Editing a minibinder against a VapC family toxin

The target was a type II toxin-antitoxin system VapC family toxin from a Spirochaetaceae bacterium, with this sequence: MRLLFDTHCFLWWIAEPERLPSAVIEALRSTRSELYLSAASAWEVRIKTQLGRLKLSEPWERVVTREVSQNGLRLLPITVMHTDHLIMLEPLHRDPFDRLLMAQSKAEKMHLVSGDSWIHEYAGIDILWK

The starting design was a 91-residue minibinder: EEEEEEEEEELKLSPEELERYKKEFVEKLKKVLGDRVSEEEIKKLFRDPEKAKKLLKEYATAEQRNNGPAAGRILHLVARSLRKKLIEEDR

Modelled complex:
Amino acid sequence: MRLLFDTHCFLWWIAEPERLPSAVIEALRSTRSELYLSAASAWEVRIKTQLGRLKLSEPWERVVTREVSQNGLRLLPITVMHTDHLIMLEPLHRDPFDRLLMAQSKAEKMHLVSGDSWIHEYAGIDILWK
Amino acid sequence: EEEEEEEEEELKLSPEELERYKKEFVEKLKKVLGDRVSEEEIKKLFRDPEKAKKLLKEYATAEQRNNGPAAGRILHLVARSLRKKLIEEDR
Repeated sequence: MRLLFDTHCFLWWIAEPERLPSAVIEALRSTRSELYLSAASAWEVRIKTQLGRLKLSEPWERVVTREVSQNGLRLLPITVMHTDHLIMLEPLHRDPFDRLLMAQSKAEKMHLVSGDSWIHEYAGIDILWK
Repeated sequence: EEEEEEEEEELKLSPEELERYKKEFVEKLKKVLGDRVSEEEIKKLFRDPEKAKKLLKEYATAEQRNNGPAAGRILHLVARSLRKKLIEEDR
């Protein structure tokens, strides 16, 4: 299963994985799962830390390096093709980061890991949550 | 296919094999956590035999498949659940 984290779920994975539901934890343990973090999420983390709204216990670069080298995290760039999928999204959710993550998950045929009730309202987005 | 292969490779482990994987897992866990974990906290991790067996079987399966990423995620899930808040979000 190819998993794309929403930003909050990635932060829970690295700090408080007990906040993730059992279906997500089981997928994280599976030898068959591939994990992705979007550049959109990395950008959101930078914005929040610069604003003082997120405090990391270690440098973000160290988090990313460890997750890539030890836990199989793959970094997903934003492409023009991903932005083309934004057009097909209903105007229910206004957060531009979340909208881009949904577009990427659809374009790349991934499961979006998210507990956001607005994201769960979207048709055609594969969600991993329970 | 993916689920079937995982189930087929999740073999029954002898008590000796379980003990070897436990020792290895604990050794790696201590390296990740360093001085931030006591021996008592590690002992508590294995207090429930059924949870301990499930954990060690999942870890052993990843190791037997040479799946470093999955083994790493299993290890870090445990390490992070033993460690208190590493990340603070906007208050």

The site on the target included helical residues from Trp13 to Glu18 and Ile25 to Arg29, the loop from Ser30 to Arg32, the strand residue Leu35, and a patch running from Arg66 to Gly72. The binder faced it mainly with its fifth helix, helped by the fourth. All structures and binding outcomes here were computed, not measured. Each round edited the template, meaning the best design so far. Edited residues are always the binder's, and the partners they touch are the target's.

Round 1 made His76Lys. The histidine, on the fifth helix, lay against the target's Gln70 and Asn71 and hydrogen-bonded to both. Given this edit, the model expected greatly diminished binding. The variant could not be placed on the target with confidence. A flexible, charged lysine probably could not reproduce the fit of a compact ring between neutral amides.

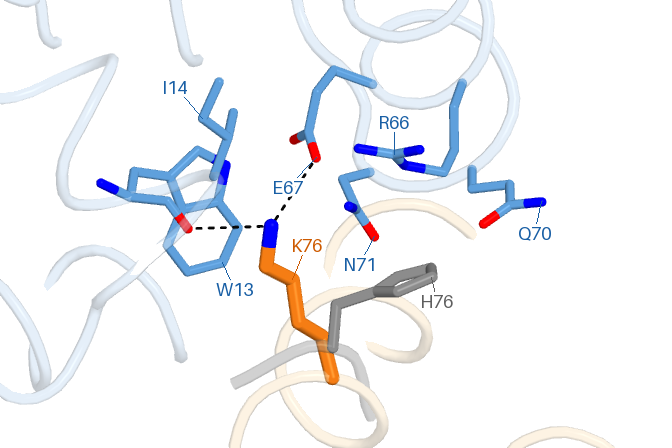
His76Lys near target Gln70 and Asn71, with the old side chain gray, the new one orange and target residues blue. Each close-up shows one of several predicted models, with close polar atoms joined by dashes; the text follows the consensus of the predictions, so the two can differ.

Round 2 made Arg80Ile/Ile87Asn/Asp90Tyr. Arg80 hydrogen-bonded to the backbone of target Trp13 and Ile14, packed against both and Pro17, and formed a salt bridge with Glu67. In the binder's tail, Ile87 touched Ala15 and Asp90 shared a backbone hydrogen bond with Arg53. With these edits, the predicted hold loosened. Ile80 kept only Pro17, the new tail residues had no lasting partners, and the binder shifted. Losing arginine's polar contacts was a plausible cause, though the edits were not separated.

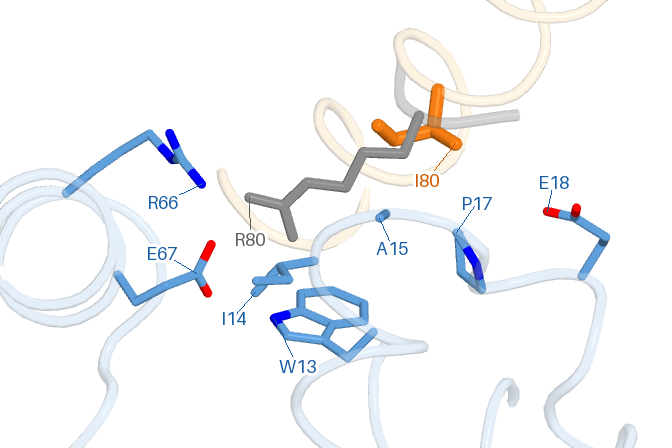
Arg80Ile near target Trp13, Ile14, Pro17 and Glu67.

Round 3 made Glu58Ala/Glu89Asp. Glu58, on the fourth helix, formed a salt bridge with target Arg29, while Glu89 only grazed His8, Leu11, Arg53 and Leu54. Taken together, the edits appeared to disfavor predicted binding strongly. No reliable bound arrangement emerged. Alanine may have left Arg29 without a partner, but the tail edit could not be excluded.

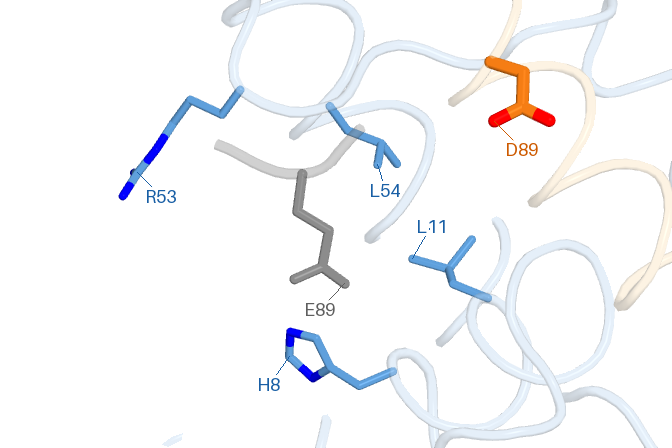
Glu89Asp, overlaid on the template's pose, near target His8, Leu11, Arg53 and Leu54.

Round 4 made Arg80His alone, replacing the arginine that reached the target's Trp13 and Ile14 backbone and Glu67. Next to the template, this variant was predicted to bind worse. His80 touched Pro17 and hydrogen-bonded to Glu18, while the binder shifted and its His76 turned from Asn71 toward Trp13. Histidine, shorter and mostly uncharged, apparently could not replace a guanidinium group serving both backbone oxygens and a carboxylate.

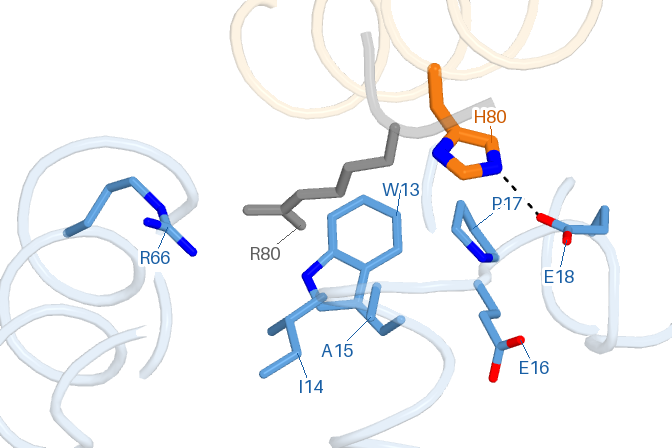
Arg80His near target Trp13, Ile14, Pro17 and Glu18.

Round 5 made Pro69Ala/Asp90Pro. Pro69, near the start of the fifth helix, rested on target Gly72, and Asp90 had its backbone bond to Arg53. As I read the prediction, this was a gain for binding, and the variant became the template. Ala69 only brushed Gln70, Asn71 and Gly72, and Pro90 had no stable partner. The contacts did not explain the gain, but the bond to Arg53 was evidently dispensable.

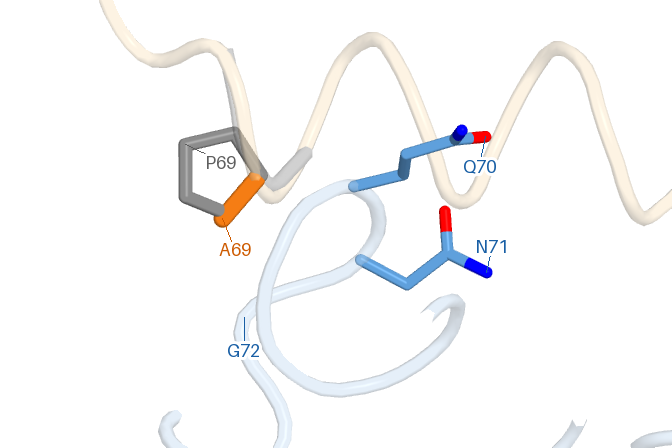
Pro69Ala beside target Gln70, Asn71 and Gly72.

Round 6 made Leu77Ile. The leucine, in the fifth helix, sat against target Trp13, Pro17, Ile25 and Arg29. Given this edit, the model expected diminished binding. Ile77 no longer reached Pro17, and nearby the binder's Arg73 lost Leu35 and its His76 lost the bond to Gln70. Isoleucine is just as hydrophobic but branches closer to the backbone, which may have unsettled its neighbors in this template.

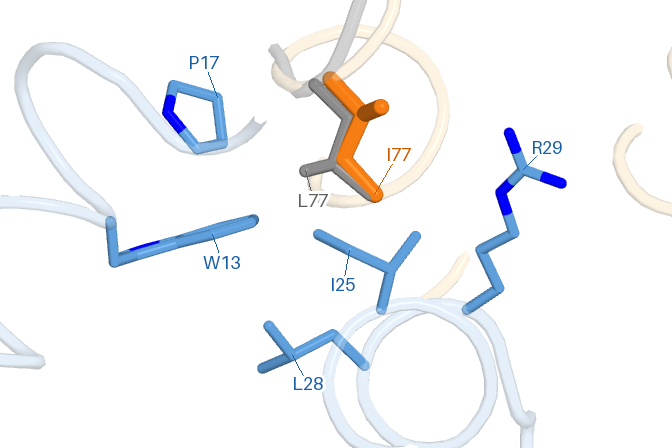
Leu77Ile among target Trp13, Pro17, Ile25, Leu28 and Arg29.

Round 7 made Glu8Met/Glu9Gly/Glu58Tyr. On the first helix, Glu8 skimmed target Arg32 and Glu9 had no regular partner. Glu58 lay against Arg29 and paired with its charge. With these edits, the modelled hold tightened, and all three were carried forward. Tyr58 still packed against Arg29, while Met8 and Gly9 made no persistent contact. An aromatic face can suit an arginine, so this position may have needed bulk more than charge, although tyrosine was not tested alone.

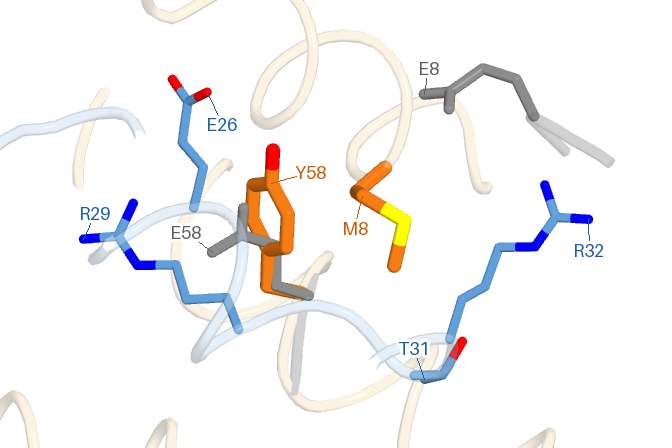
Glu58Tyr and Glu8Met with target Glu26, Arg29, Thr31 and Arg32.

Round 8 made Glu1Met/Asn67Asp. Glu1 had only a glancing contact with target Glu26. Asn67, in the loop before the fifth helix, touched Thr31 and hydrogen-bonded to its backbone. As a pair, the edits appeared binding-neutral in the model, and the template stayed. Met1 had no regular partner, and Asp67 kept the packing but lost the bond. That bond may have mattered little, or new salt bridges from binder Lys54 to Glu26 and binder Lys84 to Glu18 may have compensated.

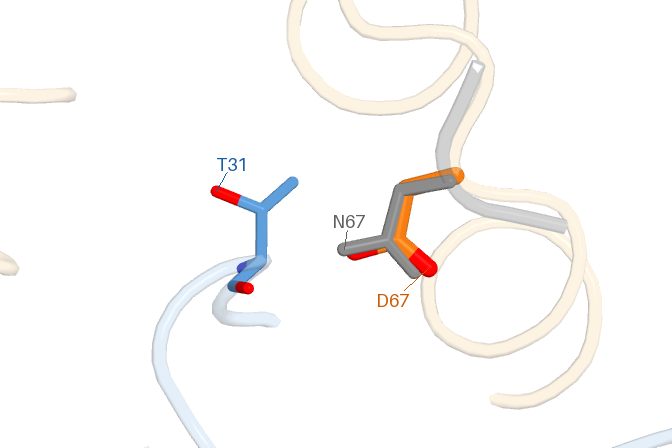
Asn67Asp beside target Thr31.

Round 9 made Arg65Thr/Ala69Leu. Arg65, on the fourth helix, lay against target Thr31 and hydrogen-bonded to it, and Ala69 sat lightly beside Gln70, Asn71 and Gly72. Compared with the template, the variant was predicted to bind far worse. Its position on the target was uncertain. Threonine might have been too short to reach Thr31, or leucine too bulky for its place.

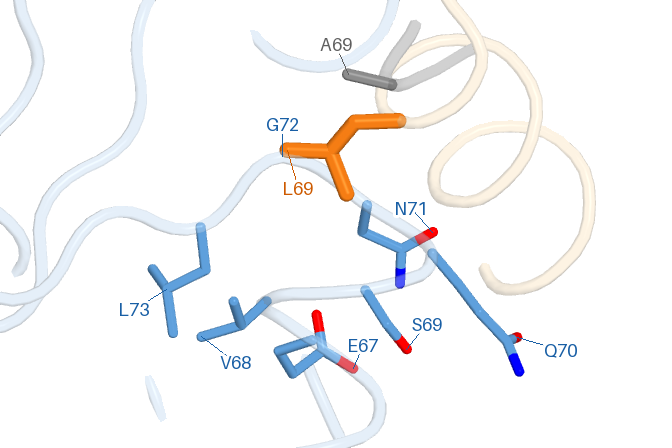
Ala69Leu, overlaid on the template's pose, near target Gln70, Asn71 and Gly72.

Round 10 made Gly72Gln/Arg73Lys. The binder's Gly72 scarcely met target Gln70 and Asn71. Arg73 packed among Trp13, Leu28, Leu35 and Asn71, hydrogen-bonding to the backbone of Leu28, Ser30 and Asn71. I read the computed result as a large loss for binding. No trustworthy complex was obtained. Lysine keeps the charge but lacks arginine's flat, branched array of hydrogen-bond donors, making it the likelier culprit, though glutamine could have contributed.

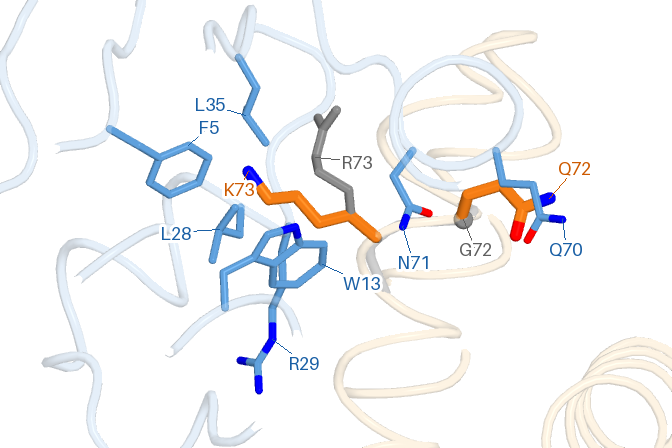
Arg73Lys and Gly72Gln, overlaid on the template's pose, near target Trp13, Leu28, Leu35, Gln70 and Asn71.

Round 11 made Ala69His/Arg73Thr/Lys84Arg. Ala69 bordered the target's Gly72 patch, Arg73 filled the space among Trp13, Leu28 and Leu35, and Lys84 touched Glu18 and formed a salt bridge with Glu16. Given these edits, the model expected sharply diminished binding. It settled on no convincing placement. Threonine would be too short for the backbone bonds of Arg73, but histidine might also have crowded position 69.

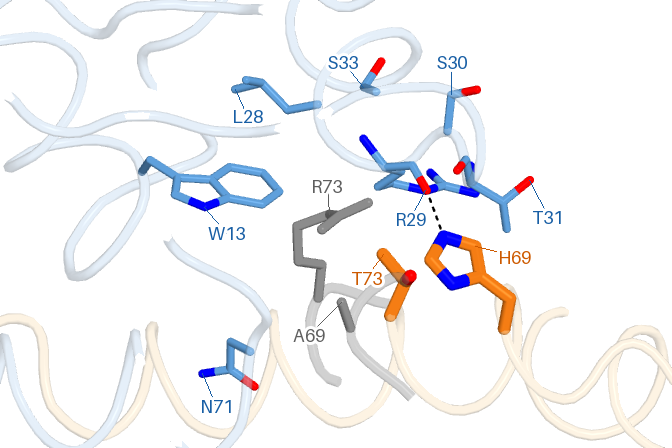
Arg73Thr and Ala69His near target Trp13, Leu28, Ser30 and Asn71.

Round 12 made Ala69Tyr/Ala70Glu/Arg80Lys. Ala69 lay near target Gly72, Ala70 rested on Thr31, and Arg80 linked the Trp13 and Ile14 backbone to Glu67. With these edits, the predicted hold loosened greatly. The bound geometry was unresolved. Enlarging both alanines could have kept the helix from seating, and lysine would offer fewer hydrogen bonds at position 80, so blame could not be assigned.

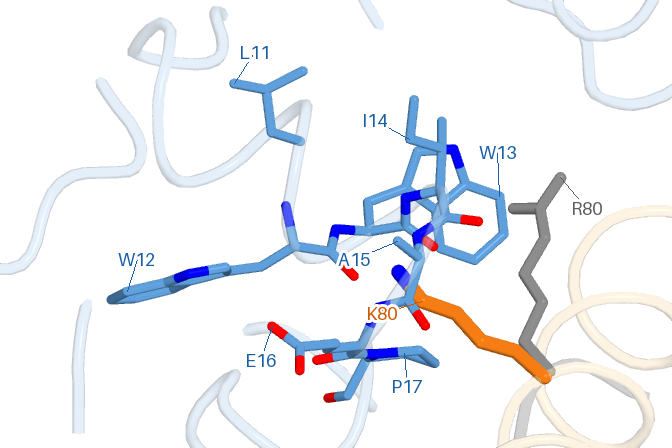
Arg80Lys, overlaid on the template's pose, near target Trp13, Ile14 and Pro17.

Round 13 tried His76Lys on the current template, where the histidine still bonded to target Gln70 and Asn71. Taken on its own, the edit appeared to disfavor predicted binding heavily. Again there was no dependable placement. The same result in two backgrounds suggested a local mismatch, perhaps including repulsion from the target's nearby Arg66.

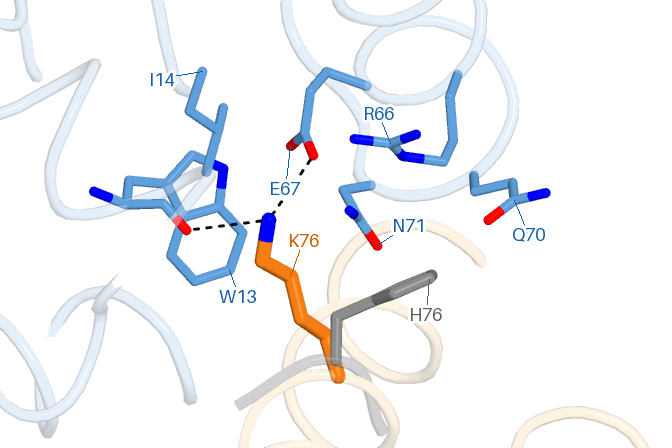
His76Lys near target Arg66, Glu67, Gln70 and Asn71.

Round 14 made Ile74Val/Leu77Asn/Arg80Tyr. Ile74 leaned on target Arg29, Leu77 covered Trp13, Pro17, Ile25 and Leu28, and Arg80 held its backbone bonds and its salt bridge to Glu67. Next to the template, the variant was expected to bind far worse. The model could not dock it convincingly. Putting a polar amide on a hydrophobic patch while removing the arginine probably stripped too much from one helix face.

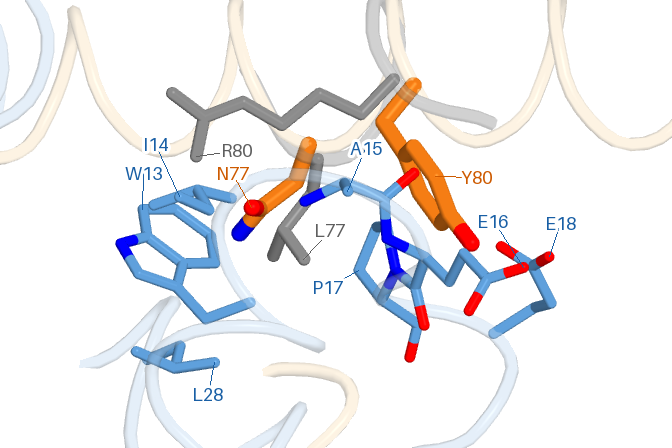
Arg80Tyr and Leu77Asn, overlaid on the template's pose, near target Trp13, Ile14, Pro17 and Leu28.

Round 15 made Glu1Asp/Asn67Ser. Glu1 was at the fringe of target Glu26, and Asn67 bonded to the Thr31 backbone. To my eye, the prediction was a non-event for binding, and the template stayed. Asp1 had no lasting contact, Ser67 touched Thr31 without the bond, and binder Tyr58 gained a hydrogen bond to Glu26. As with aspartate, modest packing at position 67 seemed sufficient.

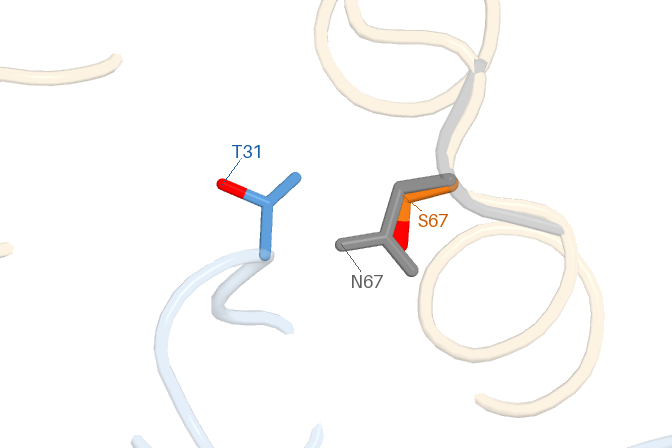
Asn67Ser beside target Thr31.

Round 16 made Gly72Asn. This glycine, in the binder's fifth helix, had no side chain to offer target Gln70 and Asn71 and hardly touched them. Given this edit, the model expected improved binding, and the variant became the template. Asn72 hydrogen-bonded to the backbone of Gln70. Binder Ala69 now packed against Asn71 and binder Lys54 paired with Glu26, although Arg73 and His76 each gave up some contact with Asn71. A short amide likely suited an available backbone group at the edge of the site.

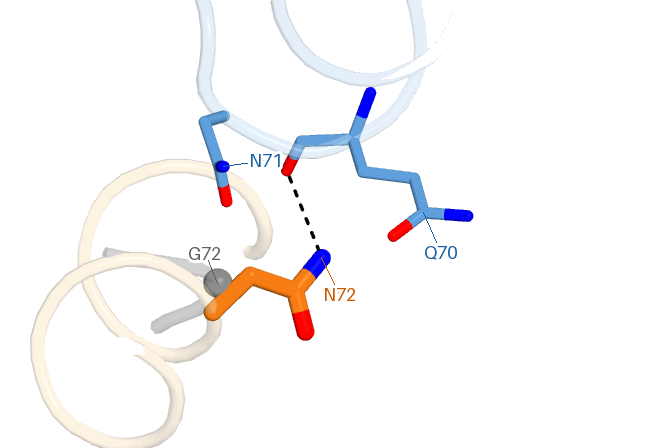
Gly72Asn beside target Gln70 and Asn71.

Round 17 tried Leu77Ile on this template, where the leucine touched target Trp13, Pro17, Ile25 and Leu28. With this edit, the predicted hold was essentially unchanged, and leucine was kept. Ile77 retained only Trp13 and Ile25, while binder Ser81 gained a hydrogen bond to Glu18. Unlike in round 6, Arg73 and His76 lost nothing, suggesting that the cost of isoleucine depended on its surroundings.

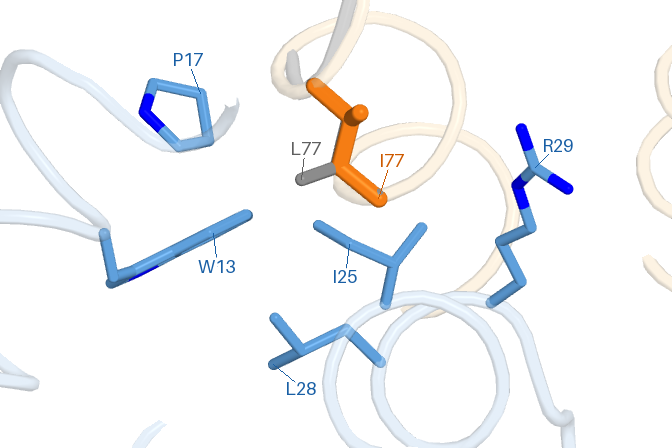
Leu77Ile with target Trp13, Pro17, Ile25 and Leu28.

Round 18 made Glu6Asp/Asn72Phe. Glu6, on the first helix, only brushed target Arg32, and Asn72 bonded to the Gln70 backbone. Together, the edits appeared to disfavor binding in the model. Asp6 had no regular partner, and Phe72 lay against Gln70 with no hydrogen bond. Since Glu6 was peripheral, the lost bond was the more likely cause, consistent with round 16.

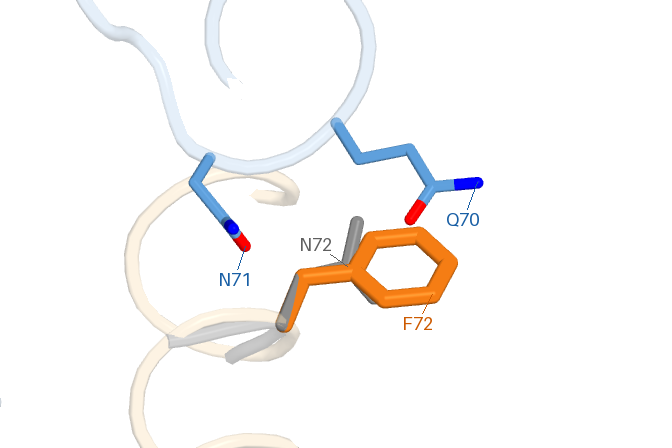
Asn72Phe beside target Gln70 and Asn71.

Round 19 tried Arg80His on the current template. Here the arginine bonded to the target's Trp13 backbone, packed against Trp13, Ile14 and Pro17, and paired with Glu67. Beside the template, the variant was predicted to bind worse. His80 again touched Pro17 and bonded to Glu18, while binder His76 traded Asn71 for Trp13 and Leu77 lost Leu28. The arginine thus seemed to help position its neighbors as well as making its own contacts.

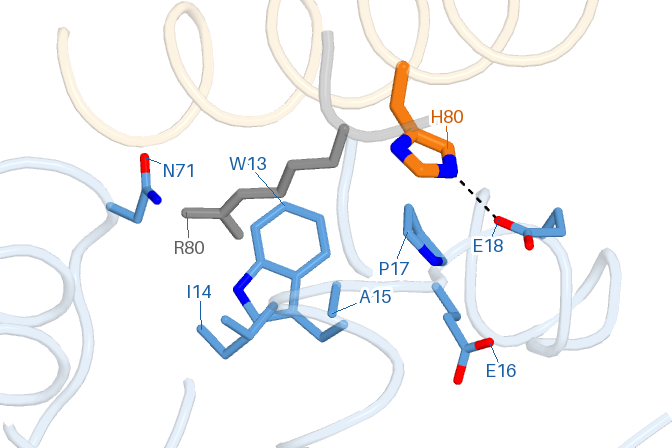
Arg80His with target Trp13, Ile14, Pro17 and Glu18.

The best design was the one from round 16, carrying Glu8Met/Glu9Gly/Glu58Tyr/Pro69Ala/Gly72Asn/Asp90Pro. It was predicted to bind far better than the start, with a confidently modelled interface. Its sequence was: EEEEEEEMGELKLSPEELERYKKEFVEKLKKVLGDRVSEEEIKKLFRDPEKAKKLLKYYATAEQRNNGAAANRILHLVARSLRKKLIEEPR

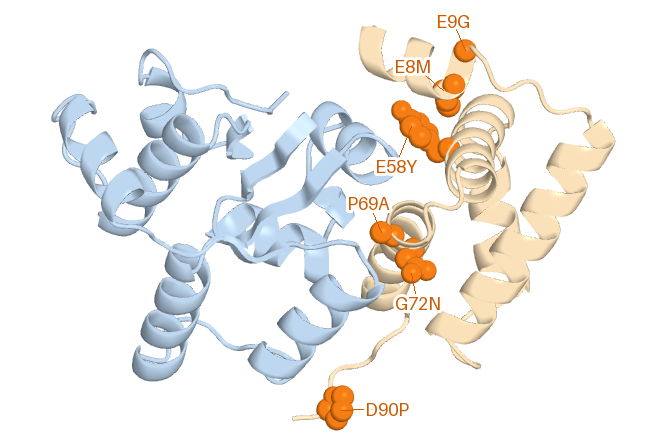
The final complex, with the target pale blue, the binder pale orange and side chains that differ from the start as orange spheres.

For this target, the predictions favored an interface carried by binder positions 73, 76, 77 and 80. They favored arginine at 73, reaching the target's backbone at Leu28, Ser30 and Asn71, although it was only replaced alongside other edits. Histidine suited 76, beside target Asn71, and a hydrophobic residue, preferably leucine, suited 77, over Trp13, Pro17, Ile25 and Leu28. Position 80 favored arginine, joining the target's Trp13 backbone to Glu67.

Around that core, the predictions favored a short amide at binder position 72, bonded to the target's Gln70 backbone. With less certainty, they favored tyrosine at 58 against target Arg29, arginine at 65 against Thr31, and small residues at 69 and 70. Binder positions 1 and 67 tolerated the changes tried. The predictions argued against lysine at 76 and histidine at 80 and, from combined edits only, against replacing Arg73, making 77 polar, putting phenylalanine at 72, or adding bulk at 69 and 70.